Designing a nanobody against Methylobacterium TonB

A binder at this site faces a chemically mixed surface of helices, strands and loops, where hydrocarbon side chains lie among charged and polar groups. Burying hydrocarbon is favorable, but every polar group stripped of water needs a new partner, and both demands must be met by one shape. The target is TonB from Methylobacterium, possibly a single domain of it.

Target sequence: MSSRLLTHGTVLLGLLLVPWPAQARTGVTPAVRNWLSALVTRIDAVDRTDRRGETRGAAGTVVVRVAIAPDGSVRQAEIESSSGSPGLDRRALRAVRGASPFKPPPAELLAETGVADLSVPVQFGP

Starting nanobody: QVQLVESGGGLVQVGGSLRLSCVVSGSDFKNSVVGWYRQAPGKRREMVADIYSLNIAVYAGSVKGRFTISRDNAKKTSYLQMNNVKPEDTGVYYCRLDSNEDYWGQGTQVTVSS

Computed backbone of the complex, before any changes:
């Protein structure tokens, strides 16, 4: 998909042949999908080994904003959207931070910034 | 048959906020990747944010910490919350649906004024 910059099309004939922005990579590549799946699996595994039990049986979703460096280390993690439960919020942050380091992010997520900037929903309960 | 309709664009002052919506019909929305892209005058269209079927979002560096993409699968709608907008955020914002095929909306204009 990299250079399917779509030909040097012109917009003026029939179906609009305007070149699509080849410079704008979609995040749909198998590498990104696989990496995101591994990220979720890692966070879940870390949470399941957390024996604090302070939020057992509680339900909710915490959205964590996380920046991941090229080596997979977590540079920054903070609550983007609270579950409304401080206990679940703390548990989500522990799981995300404790999962560091992740596998190195695919190059397309690191582009010009050098970090992968993600919003990760961490769901608890039924 | 698939249609994407963006809305919510308009004039917003520097430092302000704006929320864009993209309503999708005729697709398997929940299993698709939804993206927001933008194009400023004289520039190429660029990715702003993608949200995956697991609701994990990925952002362009230029909007880091300022924009939030979300999706509501029941309403087949994606939202782009734009906070602390800057003049360089001016452009036409397009919704993208990546499913079995690639679908795009017609765009909504965002103009950031001082």
């Amino acid at each position: 998909m990299s250079s399917r910059l779509l030909t040097h099309g012109t917009v003026l004939l029939g179906l609009l042949l305007v070149p699509w922005p080849a410079q704008a990579r979609t995040g749909v590549t198998p590498a990104v999908r696989n990496w995101l799946s591994a990220l979720v699996t890692r966070i879940d595994a870390v949470d399941r080994t957390d024996r604090r039990g302070e939020t057992r049986g509680a339900a909710g979703t915490v959205v964590v904003r996380v920046a991941i460096a090229p080596d997979g280390s977590v540079r920054q993690a903070e609550i983007e959207s609270s579950s409304g439960s401080p206990g679940l919020d703390r548990r989500a942050l522990r799981a995300v931070r404790g999962a560091s380091p992740f596998k190195p992010p695919p190059a397309e997520l690191l582009a010009e910034t050098g970090v992968a900037d993600l919003s990760v929903p961490v769901q608890f309960g039924p | 048959q698939v249609q994407l309709v963006e809305s919510g664009g308009g004039l917003v002052q520097v430092g302000g906020s704006l929320r864009l919506s993209c309503v999708v019909s005729g697709s398997d929305f929940k299993n698709s990747v939804v993206g927001w892209y933008r194009q400023a005058p004289g520039k190429r269209r660029e990715m702003v944010a993608d949200i995956y079927s697991l609701n994990i979002a990925v952002y362009a560096g230029s909007v880091k910490g300022r924009f939030t993409i979300s999706r509501d699968n029941a309403k087949k709608t994606s939202y782009l919350q734009m906070n602390n907008v800057k003049p360089e955020d001016t452009g036409v914002y397009y919704c993208r649906l990546d499913s079995n095929e690639d679908y795009w909306g017609q765009g909504t204009q965002v103009t950031v004024s001082s």

All structures and effects on binding described here are computed, and none is measured in a laboratory. Residues are numbered sequentially along each chain, without an antibody numbering scheme. Mutations always belong to the binder, and CDR1 to CDR3 are its variable loops. Each candidate is made from the baseline, the best design so far, and compared with it.

Candidate 1. The mutations are p.Asn55Phe in CDR2 and p.Asp98Tyr in CDR3. Asn55 grazes target Ser119 and Pro121, and Asp98 grazes target Val28. The pair probably impairs binding. No reliable pose emerges, so there are no new contacts to read; two aromatic rings may be too bulky for these marginal positions.

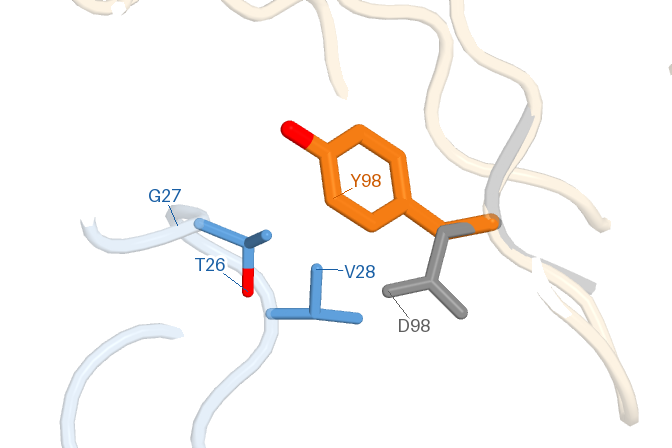
The p.Asp98Tyr mutation overlaid on the baseline pose near target Thr26, Gly27 and Val28, with the old side chain gray, the new one orange and target residues blue. In every panel, a dashed line is a polar contact in that particular model; the description keeps to bonds found in a majority of the models.

Candidate 2. Ile56 rests on the target's helical Leu36 and Val40, and Val58 on its Leu109 and Leu118. Two CDR2 mutations, p.Ile56Asn and p.Val58His, are predicted to weaken binding greatly. The model cannot place this binder with confidence. Polar groups facing hydrocarbon would plausibly lose water without gaining partners.

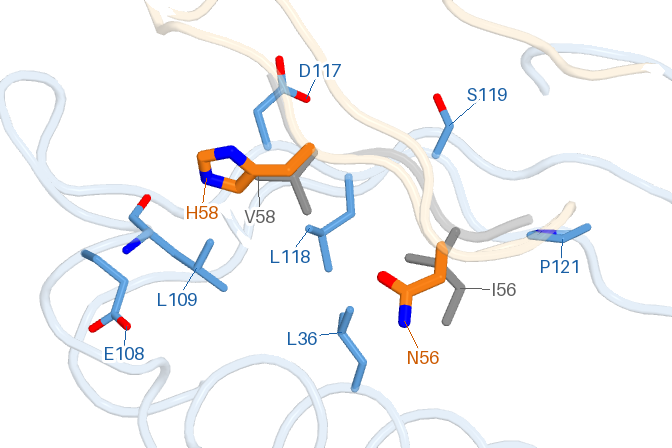
The p.Ile56Asn and p.Val58His mutations overlaid on the baseline pose near target Leu36, Leu109 and Leu118.

Candidate 3. Here p.Asn55Ile replaces a light contact with target Ser119 and Pro121, while p.Ile56Ser replaces the side chain lying on target Leu36 and Val40. The variant shows much poorer predicted binding. Its pose is uncertain, but an isoleucine at 55 apparently cannot make up for losing the one at 56.

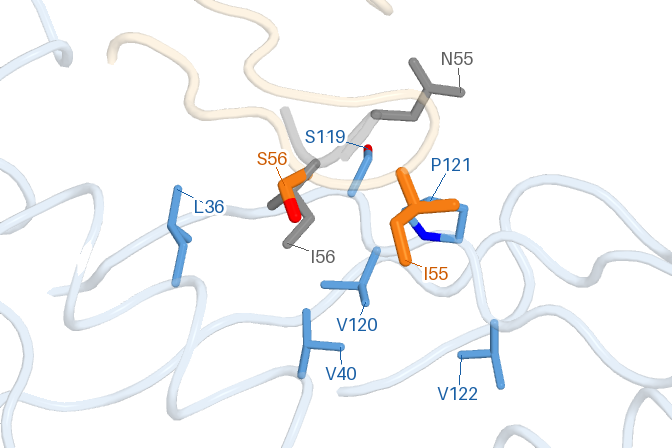
The p.Asn55Ile and p.Ile56Ser mutations overlaid on the baseline pose near target Leu36, Val40 and Pro121.

Candidate 4. The CDR2 mutations are p.Tyr52Leu and p.Asn55Gly. Tyr52 covers target Val28, Val32 and Leu36, and Asn55 skims target Ser119 and Pro121. Against the baseline, the pair is predicted to make a far better binder. Leu52 keeps Val28 and Leu36 but gives up Val32, Gly55 remains peripheral, and binder Thr68 loses its hydrogen bond to target Glu80. Leucine may fit the patch more neatly, or glycine may ease the loop's turn. Both are carried into the new baseline.

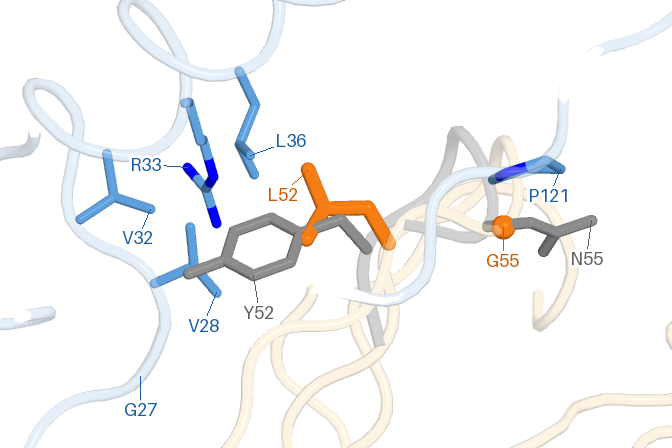
The p.Tyr52Leu and p.Asn55Gly mutations with target Val28, Val32, Leu36 and Pro121.

Candidate 5. The p.Asp50Val mutation alters a CDR2 residue lying against target Val28. With it comes p.Tyr59Thr, where the tyrosine contacts target Arg65, Asp117, Leu118 and Ser119, pairs its backbone with Asp117 and hydrogen-bonds to Ser119. The modelled grip is far looser than before, and no dependable pose is found. Threonine is probably too short to span the same strand surface, though losing Asp50 may also matter.

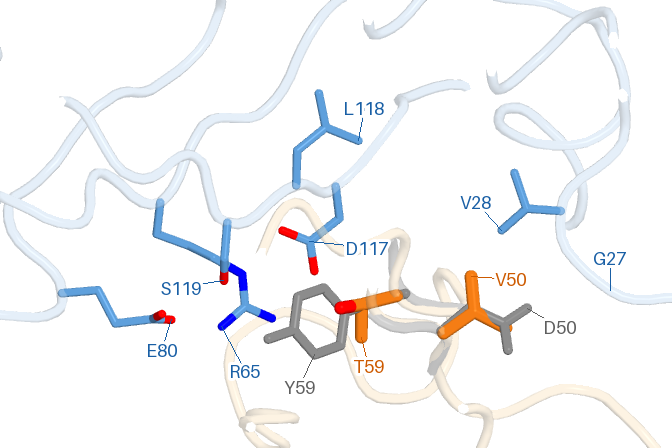
The p.Asp50Val and p.Tyr59Thr mutations overlaid on the baseline pose near target Val28, Arg65, Asp117 and Ser119.

Candidate 6. This candidate combines p.Asp50Pro, p.Ile56Gln and p.Arg96Lys. Asp50 meets target Val28, Ile56 meets target Leu36 and Val40, and Arg96 in CDR3 lies against target Thr26, hydrogen-bonding to its backbone. By the model's reckoning, the variant is a much weaker binder. With no trustworthy pose, the cause could be proline distorting the backbone, glutamine facing hydrocarbon, or lysine's shorter reach.

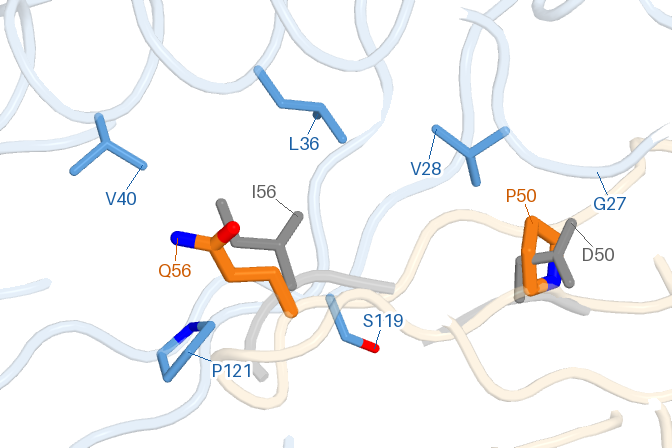
The p.Asp50Pro and p.Ile56Gln mutations overlaid on the baseline pose near target Val28, Leu36 and Val40.

Candidate 7. The p.Leu52Phe mutation puts a ring where leucine touches target Val28 and Leu36, and p.Tyr59Phe removes the hydroxyl from the tyrosine that hydrogen-bonds to target Ser119. Together they probably impair binding. Phe52 keeps both partners, and binder Thr68 gains contact with target Glu80. Phe59 retains backbone pairing with target Asp117 but loses the Ser119 bond and its contact with target Leu118. The hydroxyl may therefore be useful, although the bulk at 52 could share the blame.

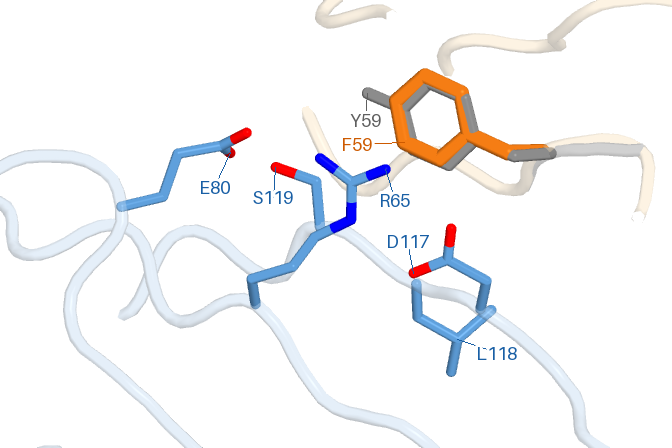
The p.Tyr59Phe mutation with target Arg65, Asp117, Leu118 and Ser119.

Candidate 8. Val58 sits among target Leu36, Leu109 and Leu118, while Ser99 and Glu101 in CDR3 have no lasting contacts. The mutations p.Val58Ile, p.Ser99Ala and p.Glu101Gly leave predicted binding about as it is. Ile58 keeps all three leucines and adds target Gly27 and Val28, while Ala99 and Gly101 stay clear. Binder Val33 settles against target Val28, and binder Thr68 regains its bond to target Glu80. Position 58 seems to tolerate another methyl group, but the baseline stands.

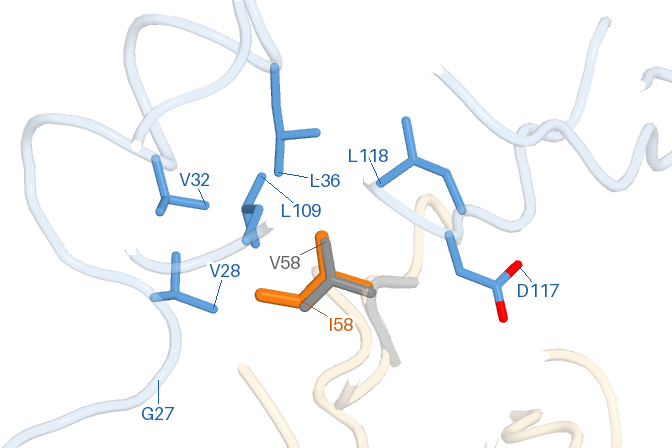
The p.Val58Ile mutation with target Val28, Leu36, Leu109 and Leu118.

Candidate 9. The mutations p.Asp50Tyr, p.Gly55Met and p.Ile56Tyr enlarge three CDR2 residues. Asp50 contacts target Val28, Gly55 lies just beside target Ser119 and Pro121, and Ile56 contacts target Leu36 and Val40. The variant shows far poorer computed binding. No convincing complex forms, perhaps because the added volume keeps the loop from seating.

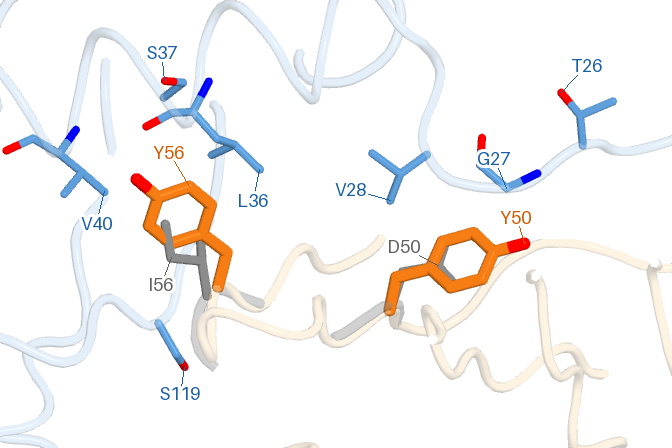
The p.Asp50Tyr and p.Ile56Tyr mutations overlaid on the baseline pose near target Val28, Leu36 and Val40.

Candidate 10. The p.Val58Ser mutation changes the residue amid the three target leucines, and p.Arg96Gln changes the one bonded to the backbone of target Thr26. Against the baseline, they are predicted to make a much poorer binder. The pose is unresolved. Serine would leave the leucines poorly covered, and glutamine may not reach Thr26.

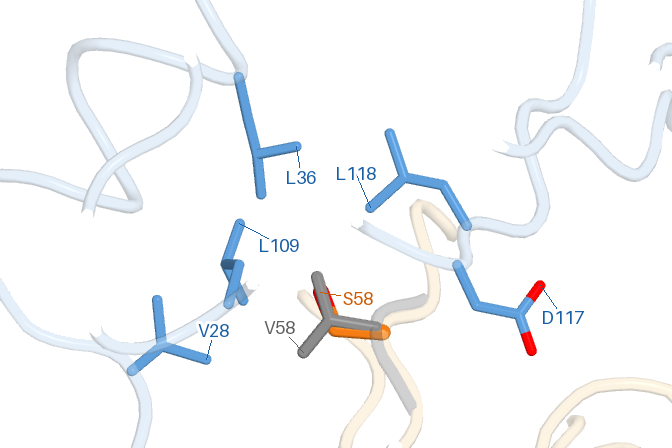
The p.Val58Ser mutation overlaid on the baseline pose near target Leu36, Leu109 and Leu118.

Candidate 11. Here p.Ser32Asn, at a CDR1 position without stable contacts, accompanies the reversions p.Leu52Tyr and p.Gly55Asn. Leu52 touches target Val28 and Leu36, and Gly55 brushes target Ser119 and Pro121. The predicted grip is much looser than before. Tyr52 contacts target Val32 and Leu36 but not Val28, which also loses binder Asp50 while gaining binder Val33. Asn32 stays clear and Asn55 marginal. This mirrors candidate 4 and suggests that Leu52, Gly55 or both are valuable.

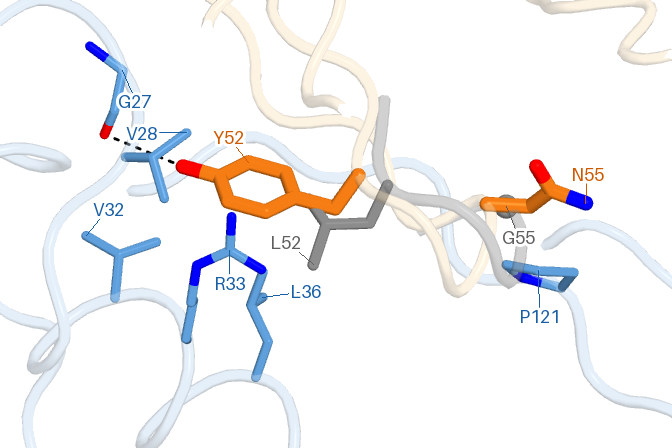
The p.Leu52Tyr and p.Gly55Asn mutations with target Val28, Val32, Leu36 and Pro121.

Candidate 12. The p.Gly55Lys mutation adds a charged chain beside target Ser119 and Pro121, and p.Ile56Ala trims the residue on target Leu36 and Val40. By the model's reckoning, this is a far weaker binder. Its placement is unreliable. Alanine is nonpolar but probably too small to cover the helix, and lysine may hinder the turn.

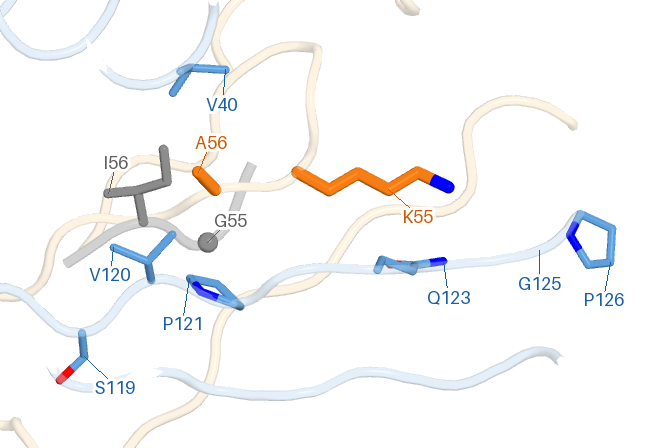
The p.Gly55Lys and p.Ile56Ala mutations with target Val40, Ser119 and Pro121.

Candidate 13. The mutations are p.Val33Asp, at a CDR1 residue in faint contact with target Val28 and Arg33, and p.Leu52Phe, over target Val28 and Leu36. They probably impair binding severely. Asp33 presses on Val28 and forms a salt bridge with Arg33, Phe52 adds target Val32, and binder Arg45, Tyr94 and Trp104 pick up target Trp20. These gains do not explain the result. Possibly a charge against Val28 is costly, or the ring fits badly.

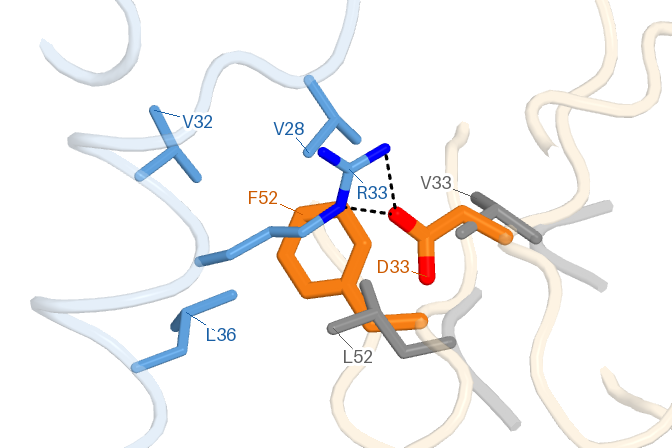
The p.Val33Asp and p.Leu52Phe mutations with target Val28, Val32, Arg33 and Leu36.

Candidate 14. Ser32 makes no regular contact, and Leu54 in CDR2 only brushes target Pro121. The mutations p.Ser32Asn and p.Leu54Ala are predicted to strengthen binding. Asn32 remains free and Ala54 still brushes Pro121, so the contacts offer no explanation. Shedding a little-used hydrophobic side chain may help the loop. Both mutations join the baseline.

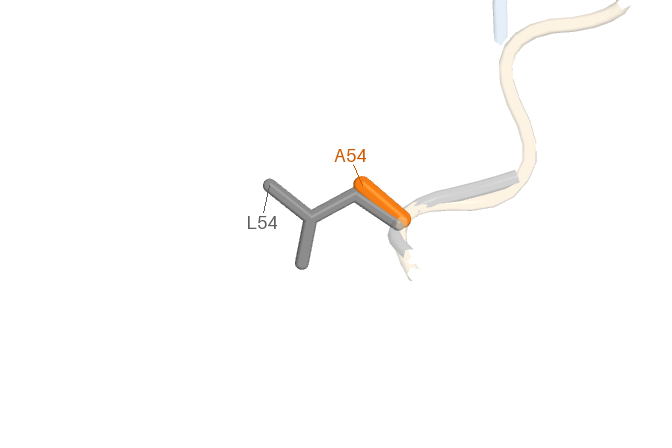
The p.Leu54Ala mutation, with no target residue near enough to draw.

Candidate 15. The p.Gly55Asp mutation places an acid near target Ser119 and Pro121, and p.Ile56Met replaces the branched residue on target Leu36. The variant shows much poorer modelled binding and has no well-defined pose. Methionine preserves hydrophobicity, so either shape matters at 56 or position 55 resists aspartate.

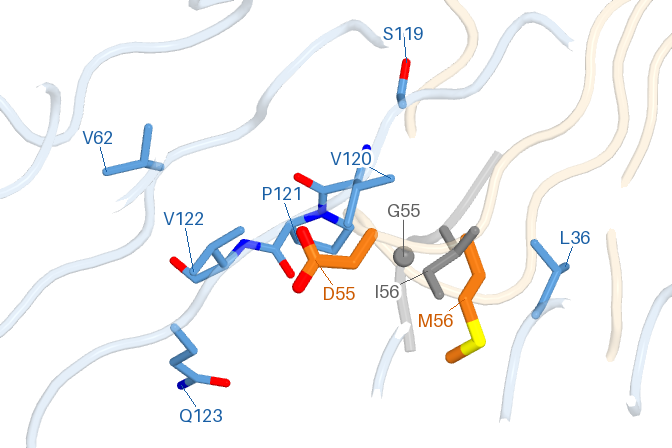
The p.Gly55Asp and p.Ile56Met mutations overlaid on the baseline pose near target Leu36, Ser119 and Pro121.

Candidate 16. This candidate carries p.Ala54Gly, at the fringe of target Pro121, with p.Ser99Ala and p.Glu101Arg, where neither residue steadily touches the target. Against the baseline, the trio is predicted to make a better binder. Their own contacts are unchanged. Elsewhere, binder Lys64 reaches target Thr113, binder Arg96 makes a new hydrogen bond to target Thr26, and binder Tyr59 stops packing against target Ser119. The benefit appears indirect, perhaps through loop shape or charge, and all three enter the baseline.

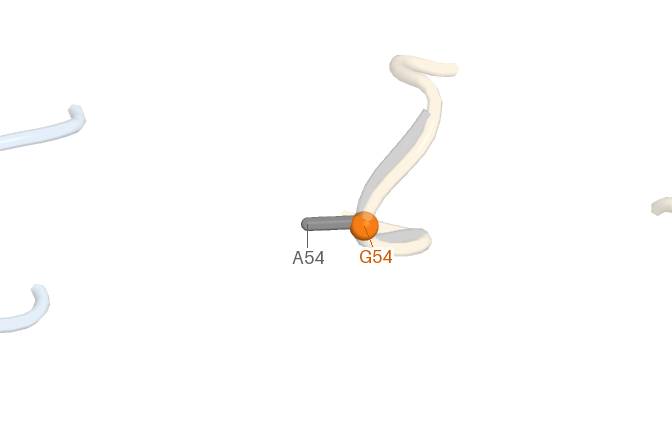
The p.Ala54Gly mutation, with no target residue within drawing range.

Candidate 17. The p.Leu52Val mutation shortens the residue bridging target Val28 and Leu36, and p.Arg96Ser shortens the one bonded to target Thr26. The computed grip is far looser than before. Val52 reaches only Val28, Ser96 loses touch with the target, and binder Thr68 loses a hydrogen bond to target Arg65. Both replacements seem too short.

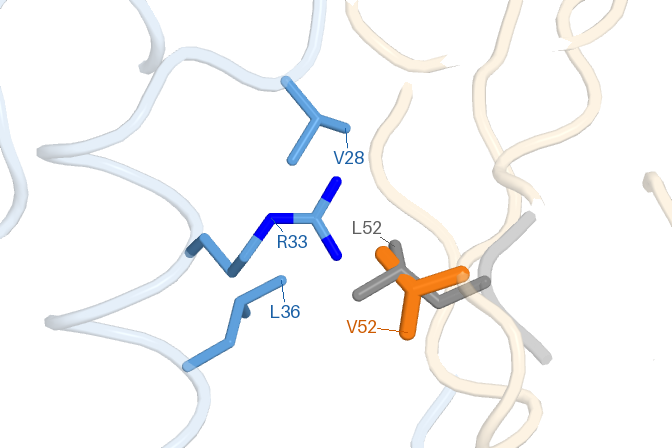
The p.Leu52Val mutation with target Val28, Arg33 and Leu36.

Candidate 18. The mutations are p.Val33Pro, where valine grazes target Val28 and Arg33, and p.Arg101Asp, where arginine has no steady partner. By the model's reckoning, the variant is a weaker binder. Pro33 grazes only Arg33, and Asp101 stays clear. Binder Asp98 gains a salt bridge with target Arg33, but binder Leu52 leaves target Leu36. That lost packing may outweigh the ion pair.

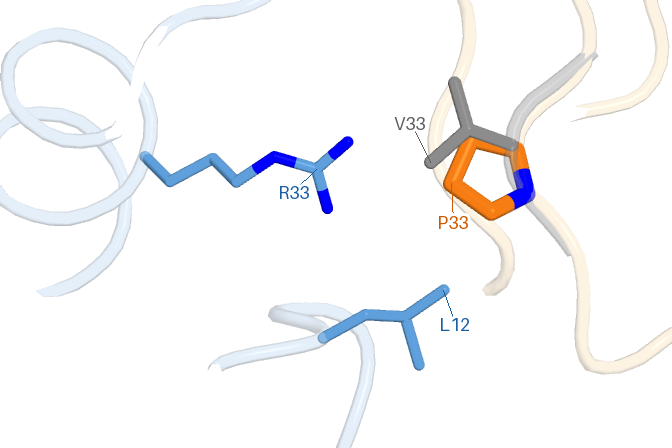
The p.Val33Pro mutation near target Leu12 and Arg33, with the earlier binder overlaid on the new pose.

Candidate 19. The p.Tyr59Leu mutation replaces the ring lying on target Arg65, Asp117 and Leu118 and bonded to Ser119, while p.Arg96Asn replaces the partner of target Thr26. They probably impair binding greatly. The pose shifts, and Leu59 retains only the Arg65 contact and backbone pairing with Asp117. Asn96 bonds to target Arg25 instead, and binder Arg45, Asp98 and Trp104 gain target Gln23, Arg33 and Arg25, respectively. Binder Ser62 and Lys64 release the target loop spanning Glu112 to Val115. The new contacts apparently cannot replace the old ones.

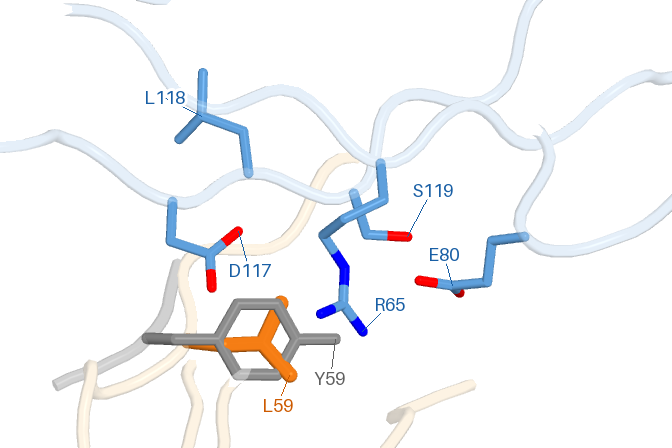
The p.Tyr59Leu mutation with target Arg65, Asp117, Leu118 and Ser119.

The best design overall is candidate 16, which has a confidently modelled interface and is predicted to bind far better than the start. It carries p.Ser32Asn, p.Tyr52Leu, p.Leu54Gly, p.Asn55Gly, p.Ser99Ala and p.Glu101Arg.

Final nanobody: QVQLVESGGGLVQVGGSLRLSCVVSGSDFKNNVVGWYRQAPGKRREMVADILSGGIAVYAGSVKGRFTISRDNAKKTSYLQMNNVKPEDTGVYYCRLDANRDYWGQGTQVTVSS

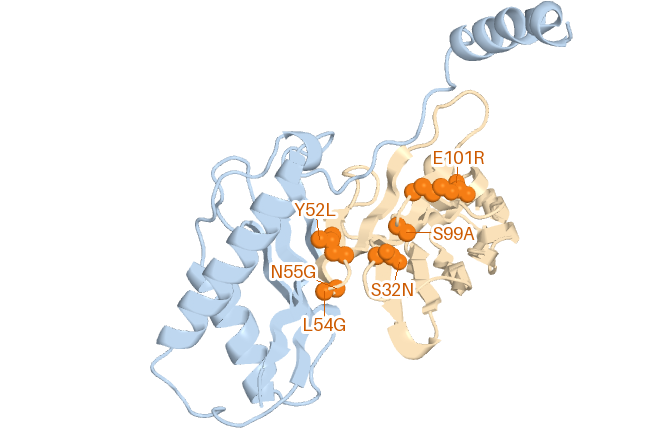
The whole final complex, with the target pale blue, the binder pale orange and side chains that differ from the start as orange spheres.

Because every candidate combines mutations, the preferences at single positions are inferences. The predictions favor medium-sized, branched hydrocarbon side chains in CDR2: Leu52 on target Val28 and Leu36, Ile56 on target Leu36 and Pro121, and valine or isoleucine at 58 among the three target leucines. Binder Ala57 and Tyr59 pair their backbones with target Ser119 and Asp117, and tyrosine's ring and hydroxyl both appear useful. Glycines are favored at binder positions 54 and 55.

Polar contacts surround this core. Binder Asp50 bonds to the backbone of target Gly27, and the long Arg96 reaches target Thr26. The framework adds Tyr37 against target Ala24 to Thr26, and residues between 61 and 68 against target Arg65, Glu80 and the stretch from Glu112 to Asp117.

The predictions disfavor rings or shorter side chains at binder position 52, any tested replacement for Ile56, polar residues at 58, and giving up Asp50, Tyr59 or Arg96. No candidate that gains a salt bridge to target Arg33 improves, so the model favors preserving the hydrophobic fit and strand pairing over adding such peripheral contacts.